# Fitting a minibinder to a Plasmodium inner membrane complex protein

An arginine stands out on one face of the putative inner membrane complex sub-compartment protein 1 from Plasmodium ovale. Its long, charged side chain rises from a strand beside a patch of leucine, valine and isoleucine. This face was the target for a helical minibinder of 63 residues.

Target sequence: MGNILSCCSLDENKKYINDDEILETFSNSEINEFKKRLKNNIQIVVLLQDGTKLPCNLQANFNEKTLCISCHQKVRMINFSDIRSLLYGEEQLKRVETQANLINDNCCLALHLDDSGNCIPIKFGTVKEKNLFIFIMKDYKKNS

Starting binder: MKEEVKKLLKRVKKNFKNGKGTKKELKKGLRLIFYYLFFSQDFSKKERKYYIKEANKILKKLQ

In silico complex, binder last:
């Protein structure tokens, strides 16, 4: 079997059916409050290819246009421009080749990175946090 | 560090090929490789893909 992180199933020609439904559920107050939390740090879990769960902190820097994922003294920096798409929902997540169970957990999404087709699966603390993150990142991409 | 990933993969590959080490020990080595690959920023795009691919080959065979 090929590359476990290949996301061939997300062709640029396909439209994401869930986007409009997610965007319709949030007030401006909820968005702004979550943005503040995201700038300071929120707790997430990174799911490695072997199913290892790494409790990490996620921070966004909207001025530098970066995401910072940190665990203890180690840091992974991801430029907003390196994120090709966000994968969420059963149809998209079941195509991510990993030993982590992504589809039975509504709190999961995957960052589909431009540089290699690699995906970074992330579990948020709540479904609301996940959906707010998706909204904010998609809104940023539209306005860039 | 890139060097640590290279050394770990070489050792895991050798041990797997020679039937050396338990399944648990080999999986532990792979876990460290995936951990370092996640945090290391000094891999080129091609190098990261290569090491992920090689580690996954062994991981799938240990199922």

At the start, the binder's second helix lay across the target's strands, with binder F38 and F39 against that arginine, target R76. The third helix reached the surrounding loops. A script chose the mutations, and each mutant was compared with the baseline, the best design up to that point. Every structure and verdict here reflects how a prediction model saw the interface, and none was measured in a lab. Mutations always refer to the binder.

## 1. F34Y and I52Y

F34Y in the second helix and I52Y in the third raised predicted affinity, and this mutant became the baseline. Binder Y34 kept the old ring's contacts with target L48, Q49 and D50, while position 52 left target L5 for Q49 and N118. Tyrosine offers both a flat surface and a hydroxyl, which plausibly suited this partly polar edge, though either mutation could have supplied the gain.

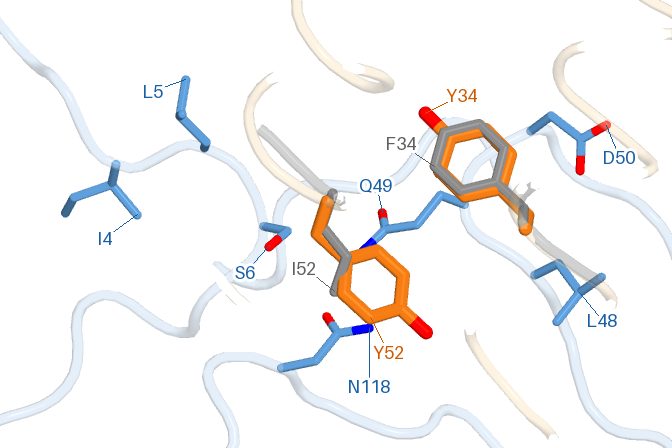
F34Y and I52Y near target L48, Q49, D50 and N118, with old side chains in gray, new ones in orange and target residues in blue. The close-ups each come from a single predicted structure, whose polar contacts are dashed; the discussion ignores those that don't recur across predictions.

## 2. R31I and Q41D

The combination of R31I and Q41D was predicted to weaken binding and was dropped. Binder R31 had made a salt bridge with target D50 and a hydrogen bond to target T52. Isoleucine could make neither and simply rested against D50. Loop position 41 gave up only a faint contact, so the lost polar bonds seemed the likelier cause.

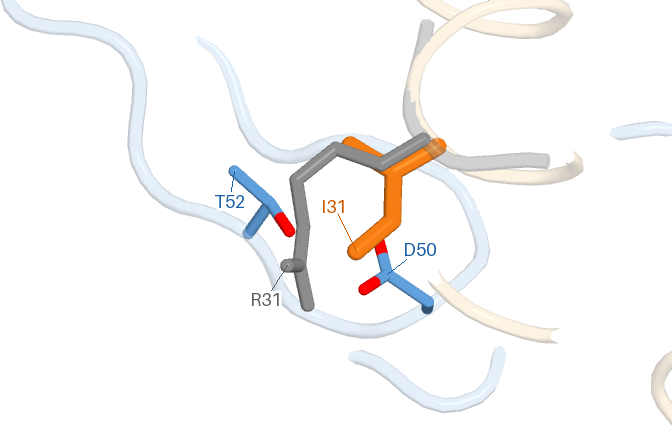
R31I beside target D50 and T52.

## 3. Y36E and Q41V

With Y36E and Q41V, predicted affinity was essentially unchanged, and the baseline stayed. Binder E36 formed a salt bridge with target K74, which the tyrosine had only grazed, but binder M1 lost its contact with that lysine. V41 did not engage the target. Salt bridges exposed to water often add little, which may have been the case here.

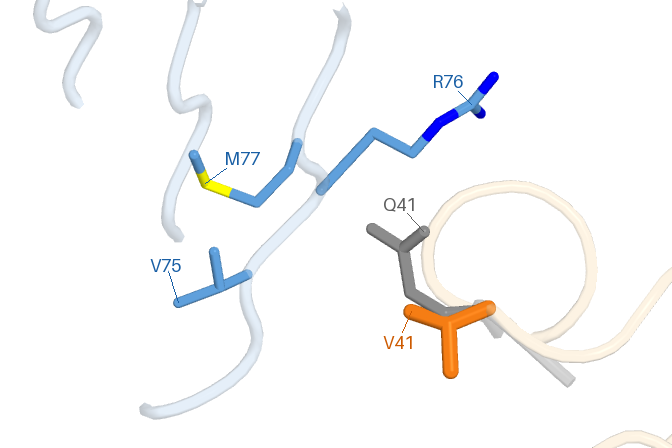
Q41V near target V75, R76 and M77.

## 4. M1W and Q41F

M1W together with Q41F ranked far worse and was discarded. Tryptophan at the binder's N-terminus touched target K74, as methionine had. F41 lost the glutamine's light touch on target V75, R76 and M77. These small contact changes did not explain so large a drop.

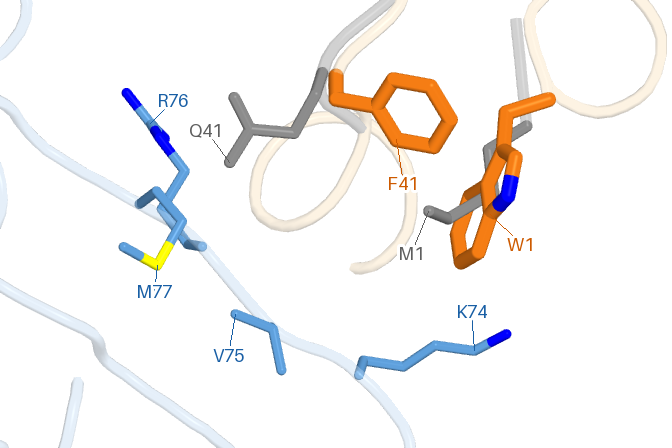
Q41F and M1W with target K74, V75, R76 and M77.

## 5. Y34R and Y52F

Y34R and Y52F were computed to be strongly unfavorable, leaving the baseline in place. The model could no longer position the binder reliably, so there were no new contacts to read. Trading the ring against target L48 for a flexible, charged chain was the more drastic change, but removing the hydroxyl near target Q49 and N118 may also have mattered.

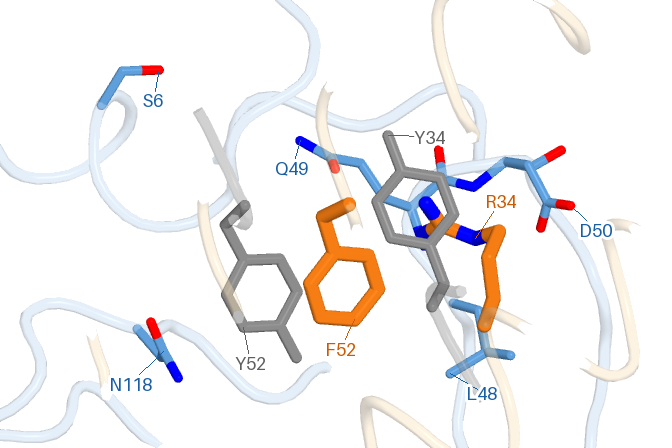
Y34R and Y52F near target L48, Q49, D50 and N118.

## 6. F39M and R48F

Predicted affinity fell sharply with F39M and R48F, and neither was kept. Binder F39 had lain against target C71, K74, V75 and R76, while binder R48 sat close to the like charge of R76. Removing that repulsion might have been expected to help, yet the mutant had no dependable placement. Methionine may have been a poor substitute for a rigid ring, or the exposed phenylalanine at 48 may have brought its own problems.

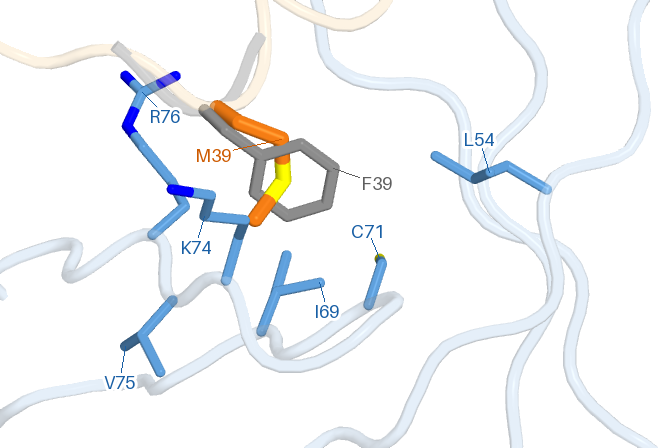
F39M among target L54, I69, C71, K74, V75 and R76.

## 7. Y34N and F39Y

The mutant carrying Y34N and F39Y ranked much worse and was set aside. Its position on the target was too uncertain to interpret. Asparagine removed the ring beside target L48, while tyrosine added a hydroxyl near target C71. Burying a hydroxyl without a partner is costly, but this pair could not separate the two effects.

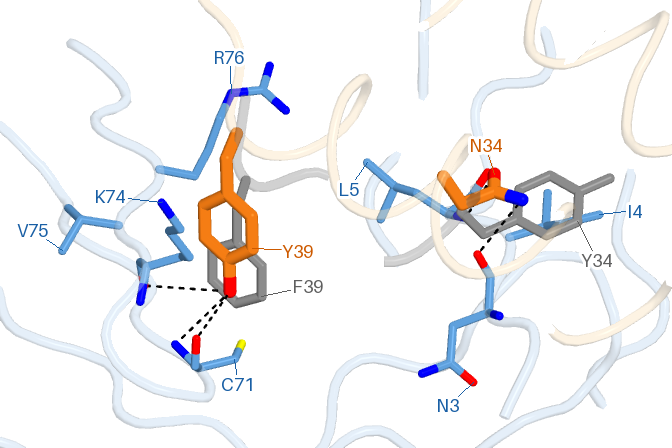
F39Y and Y34N, shown with target residues including C71, K74, V75 and R76.

## 8. F38L and Q63N

F38L and Q63N were predicted to strengthen binding, and both entered the baseline. Binder L38 kept target V46, I120 and the backbone hydrogen bond to R76, but gave up side-chain contact with L48, I69 and R76. Next door, binder F39 now reached target I69 and S70, suggesting that the smaller leucine let the ring settle in. At the binder's C-terminus, N63 preserved the hydrogen bond to target Q99.

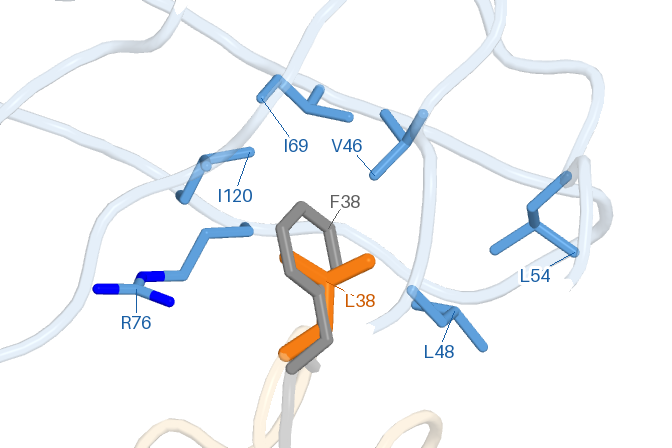
F38L among target V46, L48, L54, I69, R76 and I120.

## 9. Y35F and L38E

Y35F with L38E gave a far lower predicted affinity and was not retained. No trustworthy complex emerged. Y35F removed only a hydroxyl from the ring touching target L54 and K74, whereas L38E brought a charge to the hydrophobic V46 and I120 of the target. Stripping water from that carboxylate was probably the larger cost, even with target R76 nearby.

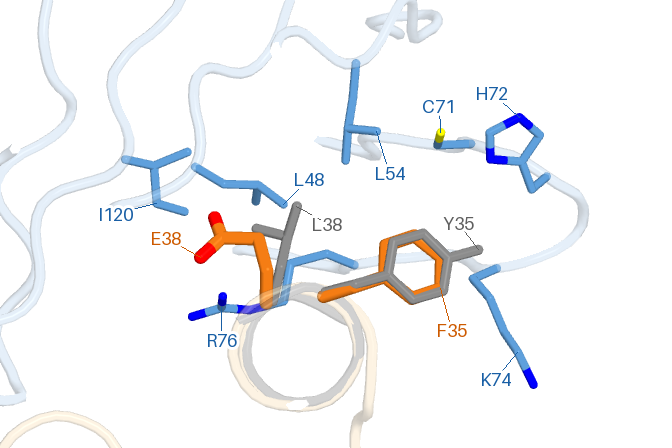
L38E and Y35F near target L48, L54, K74, R76 and I120.

## 10. K49R and K60R

Two swaps in the third helix, K49R and K60R, ranked about level with the baseline, which was kept. Binder R60 maintained the salt bridge to target E97, and R49 only brushed the loop around target S116, much as lysine had. The same charges in the same places appeared to do the same job.

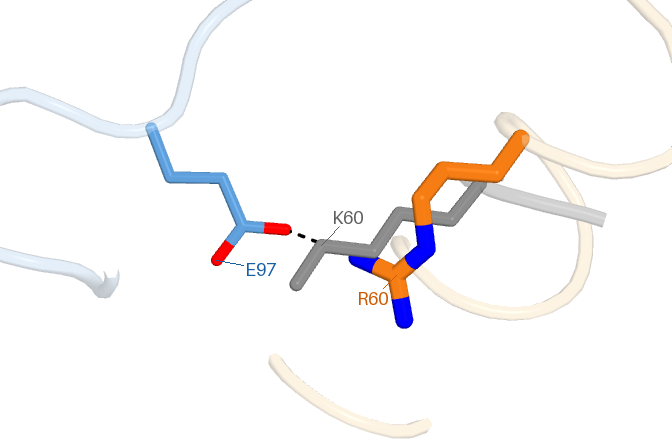
K60R beside target E97.

## 11. Y34N and K49L

Pairing Y34N with K49L was computed to be unfavorable, so the baseline held. Binder N34 made hydrogen bonds to the side chain and backbone of target Q49 but lost D50. Binder L49 met target L5, and binder Y52 traded its packing against Q49 for a backbone hydrogen bond. The new bonds apparently did not make up for the lost ring contacts. Still, N34 allowed a defined complex here, which cast some suspicion on F39Y in mutant 7.

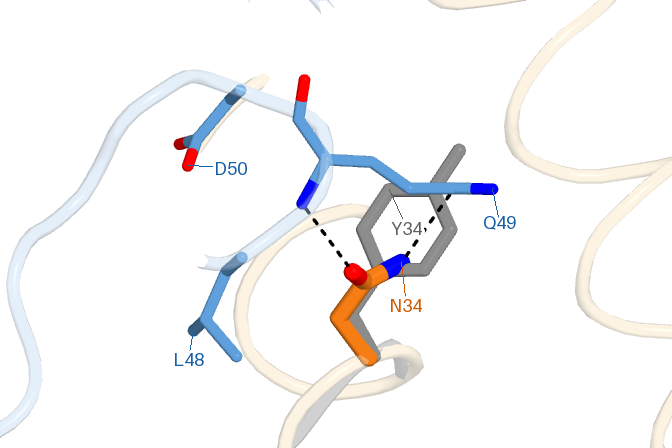
Y34N beside target L48, Q49 and D50.

## 12. I33T, Y35I and S40A

Predicted affinity was higher with I33T, Y35I and S40A, and all three were carried forward. Positions 33 and 40 had no lasting contact with the target before or after. Binder I35 kept target L54 and exchanged K74 for L48, a natural match for an aliphatic side chain. Binder Y36 now leaned on target K74, binder Q41 on M77 and binder K45 on S116. Y35I offered the most direct explanation, although the other two could have altered how the binder sat.

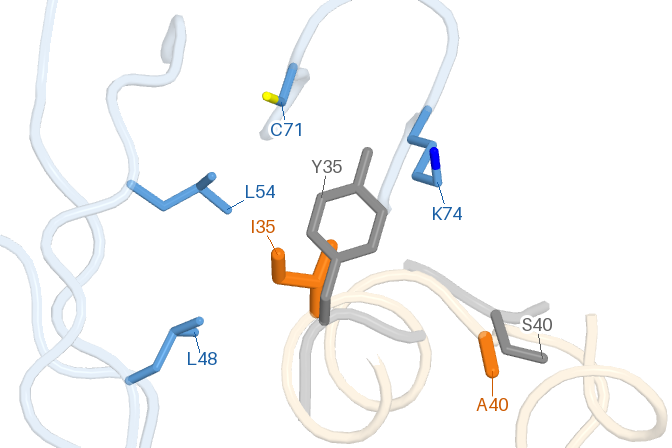
Y35I and S40A with target L48, L54, C71 and K74.

## 13. K49V and L59Y

K49V plus L59Y ranked worse and went no further. Binder V49 scarcely reached target S116, and Y59 touched target D50 and Q99, as leucine had. Elsewhere, binder N63 lost its hydrogen bond to Q99 and binder K45 lost S116. The bulkier tyrosine may have nudged the third helix out of place.

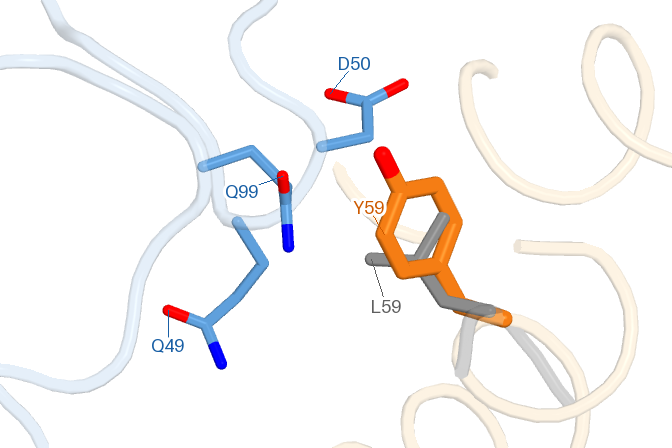
L59Y near target Q49, D50 and Q99.

## 14. Y34F, F39Y and Q41V

Together, Y34F, F39Y and Q41V were predicted to weaken binding greatly, and the baseline stood. The binder's placement became unreliable. Phenylalanine at 34 had been tolerated in the starting design, which pointed toward the other two mutations. F39Y again put a hydroxyl into a well-enclosed site. Q41V had seemed harmless in mutant 3, but the glutamine it now removed had since formed hydrogen bonds to the backbone of target V75 and M77.

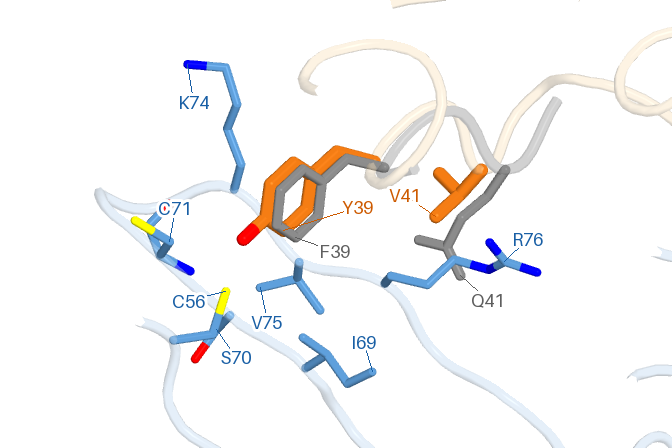
F39Y and Q41V near target I69, S70, C71, K74, V75 and R76.

## 15. Q41Y and Y52H

Q41Y and Y52H lowered predicted affinity and were rejected. Binder Y41 lost the glutamine's bonds to the target backbone and its contact with R76 and M77. Binder H52 no longer held target Q49 or N118, and the salt bridge from binder K60 to target E97 also disappeared. Both mutations gave up contacts, so either could have been responsible.

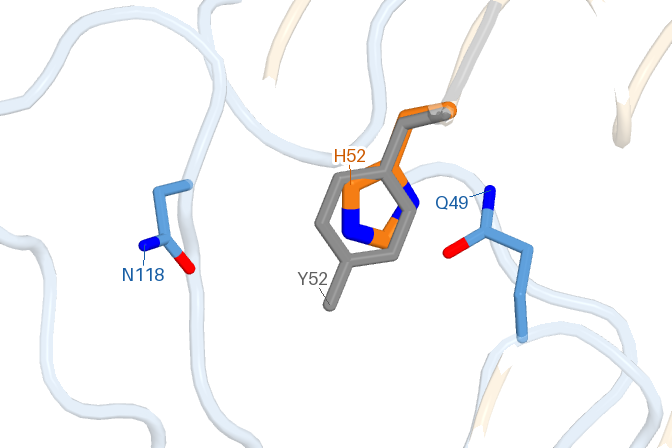
Y52H near target Q49 and N118.

## 16. F43I and K45Q

The mutant with F43I and K45Q ranked better and took over as the baseline. Loop position 43 stayed clear of the target. Binder Q45 kept target S116 but lost D115, and binder Q41 lost its bond to the backbone of target V75. The contacts did not account for the improvement, which may have come from within the binder.

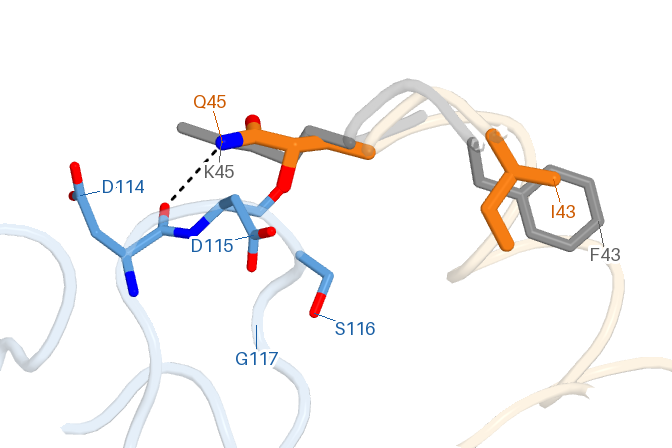
K45Q and F43I near target D114, D115, S116 and G117.

## 17. F39R and K53R

F39R and K53R were computed to be highly unfavorable, and neither was adopted. The model found no convincing way to seat the binder. Position 53 had not been engaging the target, so F39R was the likelier culprit. It placed a positive charge in a site lined by target L54 and I69 and flanked by the positive K74 and R76.

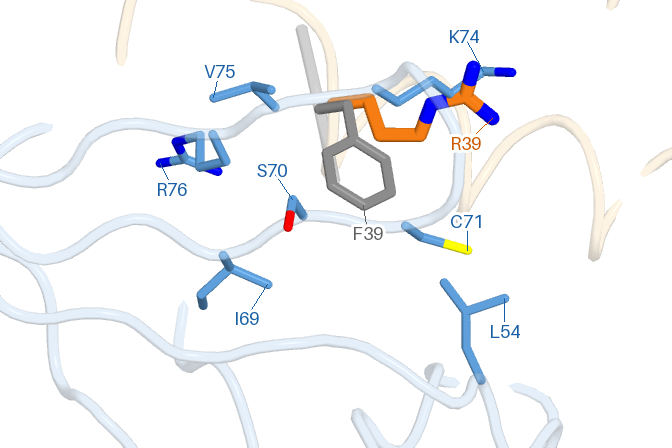
F39R laid onto the earlier design's pose, among target L54, I69, C71, K74 and R76.

## 18. F39W and L59H

With F39W and L59H, predicted affinity was much lower, so the baseline remained. Binder W39 kept all of the phenylalanine's neighbors and also reached target C56, while H59 still touched target D50 and Q99. However, binder Y36 lost target K74, and binder N63 lost its hydrogen bond to Q99. The larger ring may have crowded the pocket, or the polar histidine may have been a poor replacement for leucine.

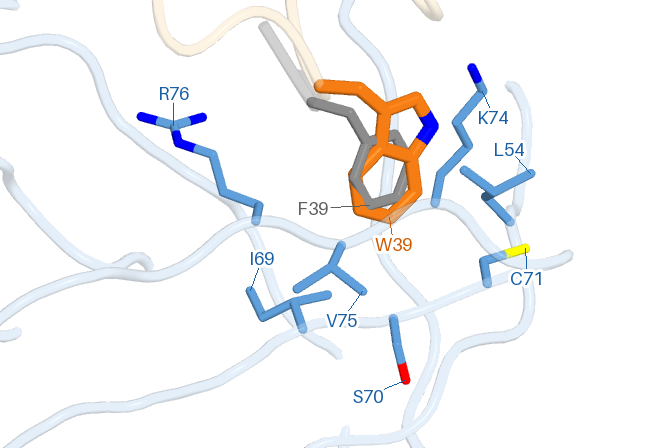
F39W among target L54, I69, S70, C71, K74, V75 and R76.

## 19. Y34H and L59V

Y34H combined with L59V ranked far worse and was left behind. Both new side chains kept their target neighbors: L48, Q49 and D50 for H34, and D50 and Q99 for V59. Other contacts shuffled, with binder L38 replacing I35 against target L48. Two smaller side chains may have covered the surface less well, but the contacts gave no clear reason for a loss this large.

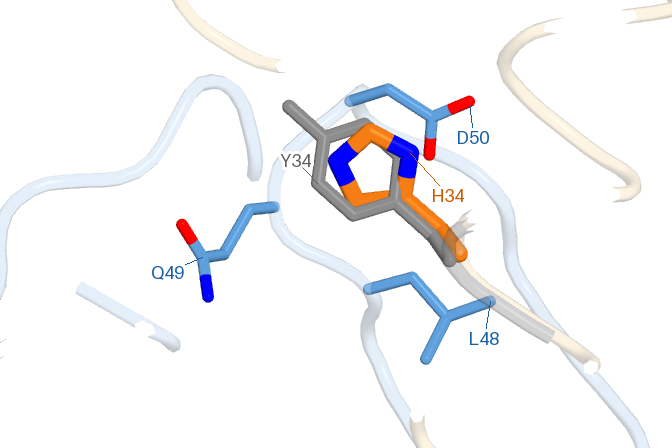
Y34H beside target L48, Q49 and D50.

## The final design

Mutant 16 was the best overall. It ranked far better than the start and had a confidently predicted interface. It carried I33T, F34Y, Y35I, F38L, S40A, F43I, K45Q, I52Y and Q63N.

Final binder: MKEEVKKLLKRVKKNFKNGKGTKKELKKGLRLTYIYLLFAQDISQKERKYYYKEANKILKKLN

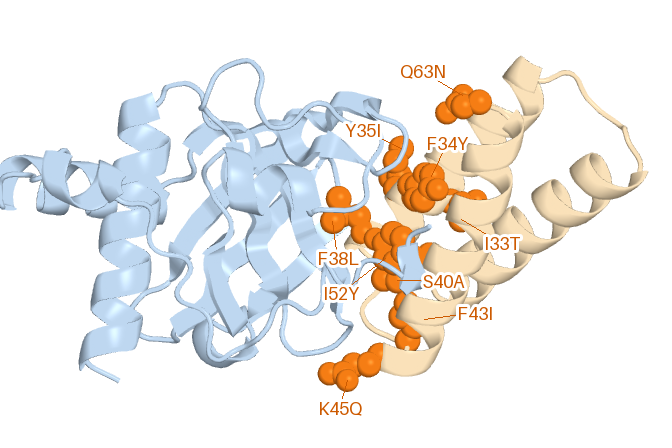
The final complex, with the target in pale blue, the binder in pale orange and side chains that differ from the start as orange spheres.

## What this target wanted

Because mutations always came in groups, preferences at single positions remain inferences. At the center, the predictions favored phenylalanine at binder position 39, in the pocket running from target L54 and I69 to R76. Every mutant that replaced it ranked far worse. Beside it, they favored medium aliphatic side chains: leucine at 38 against target V46 and I120, and isoleucine at 35 against target L48.

Around the rim, they favored tyrosines at binder 34 and 52 near target Q49, arginine at 31 near target D50 and T52, and leucine at 59 against target D50 and Q99. Side-chain amides suited the polar edges, with binder Q41 bonding to the backbone of target M77 and binder N63 to target Q99.

The predictions argued against putting charge at binder 38 or 39, enlarging the ring at 39, or replacing the residues at 34 and 59. Extra contacts were no guarantee either, as mutants that gained a salt bridge or new hydrogen bonds could still rank the same or worse.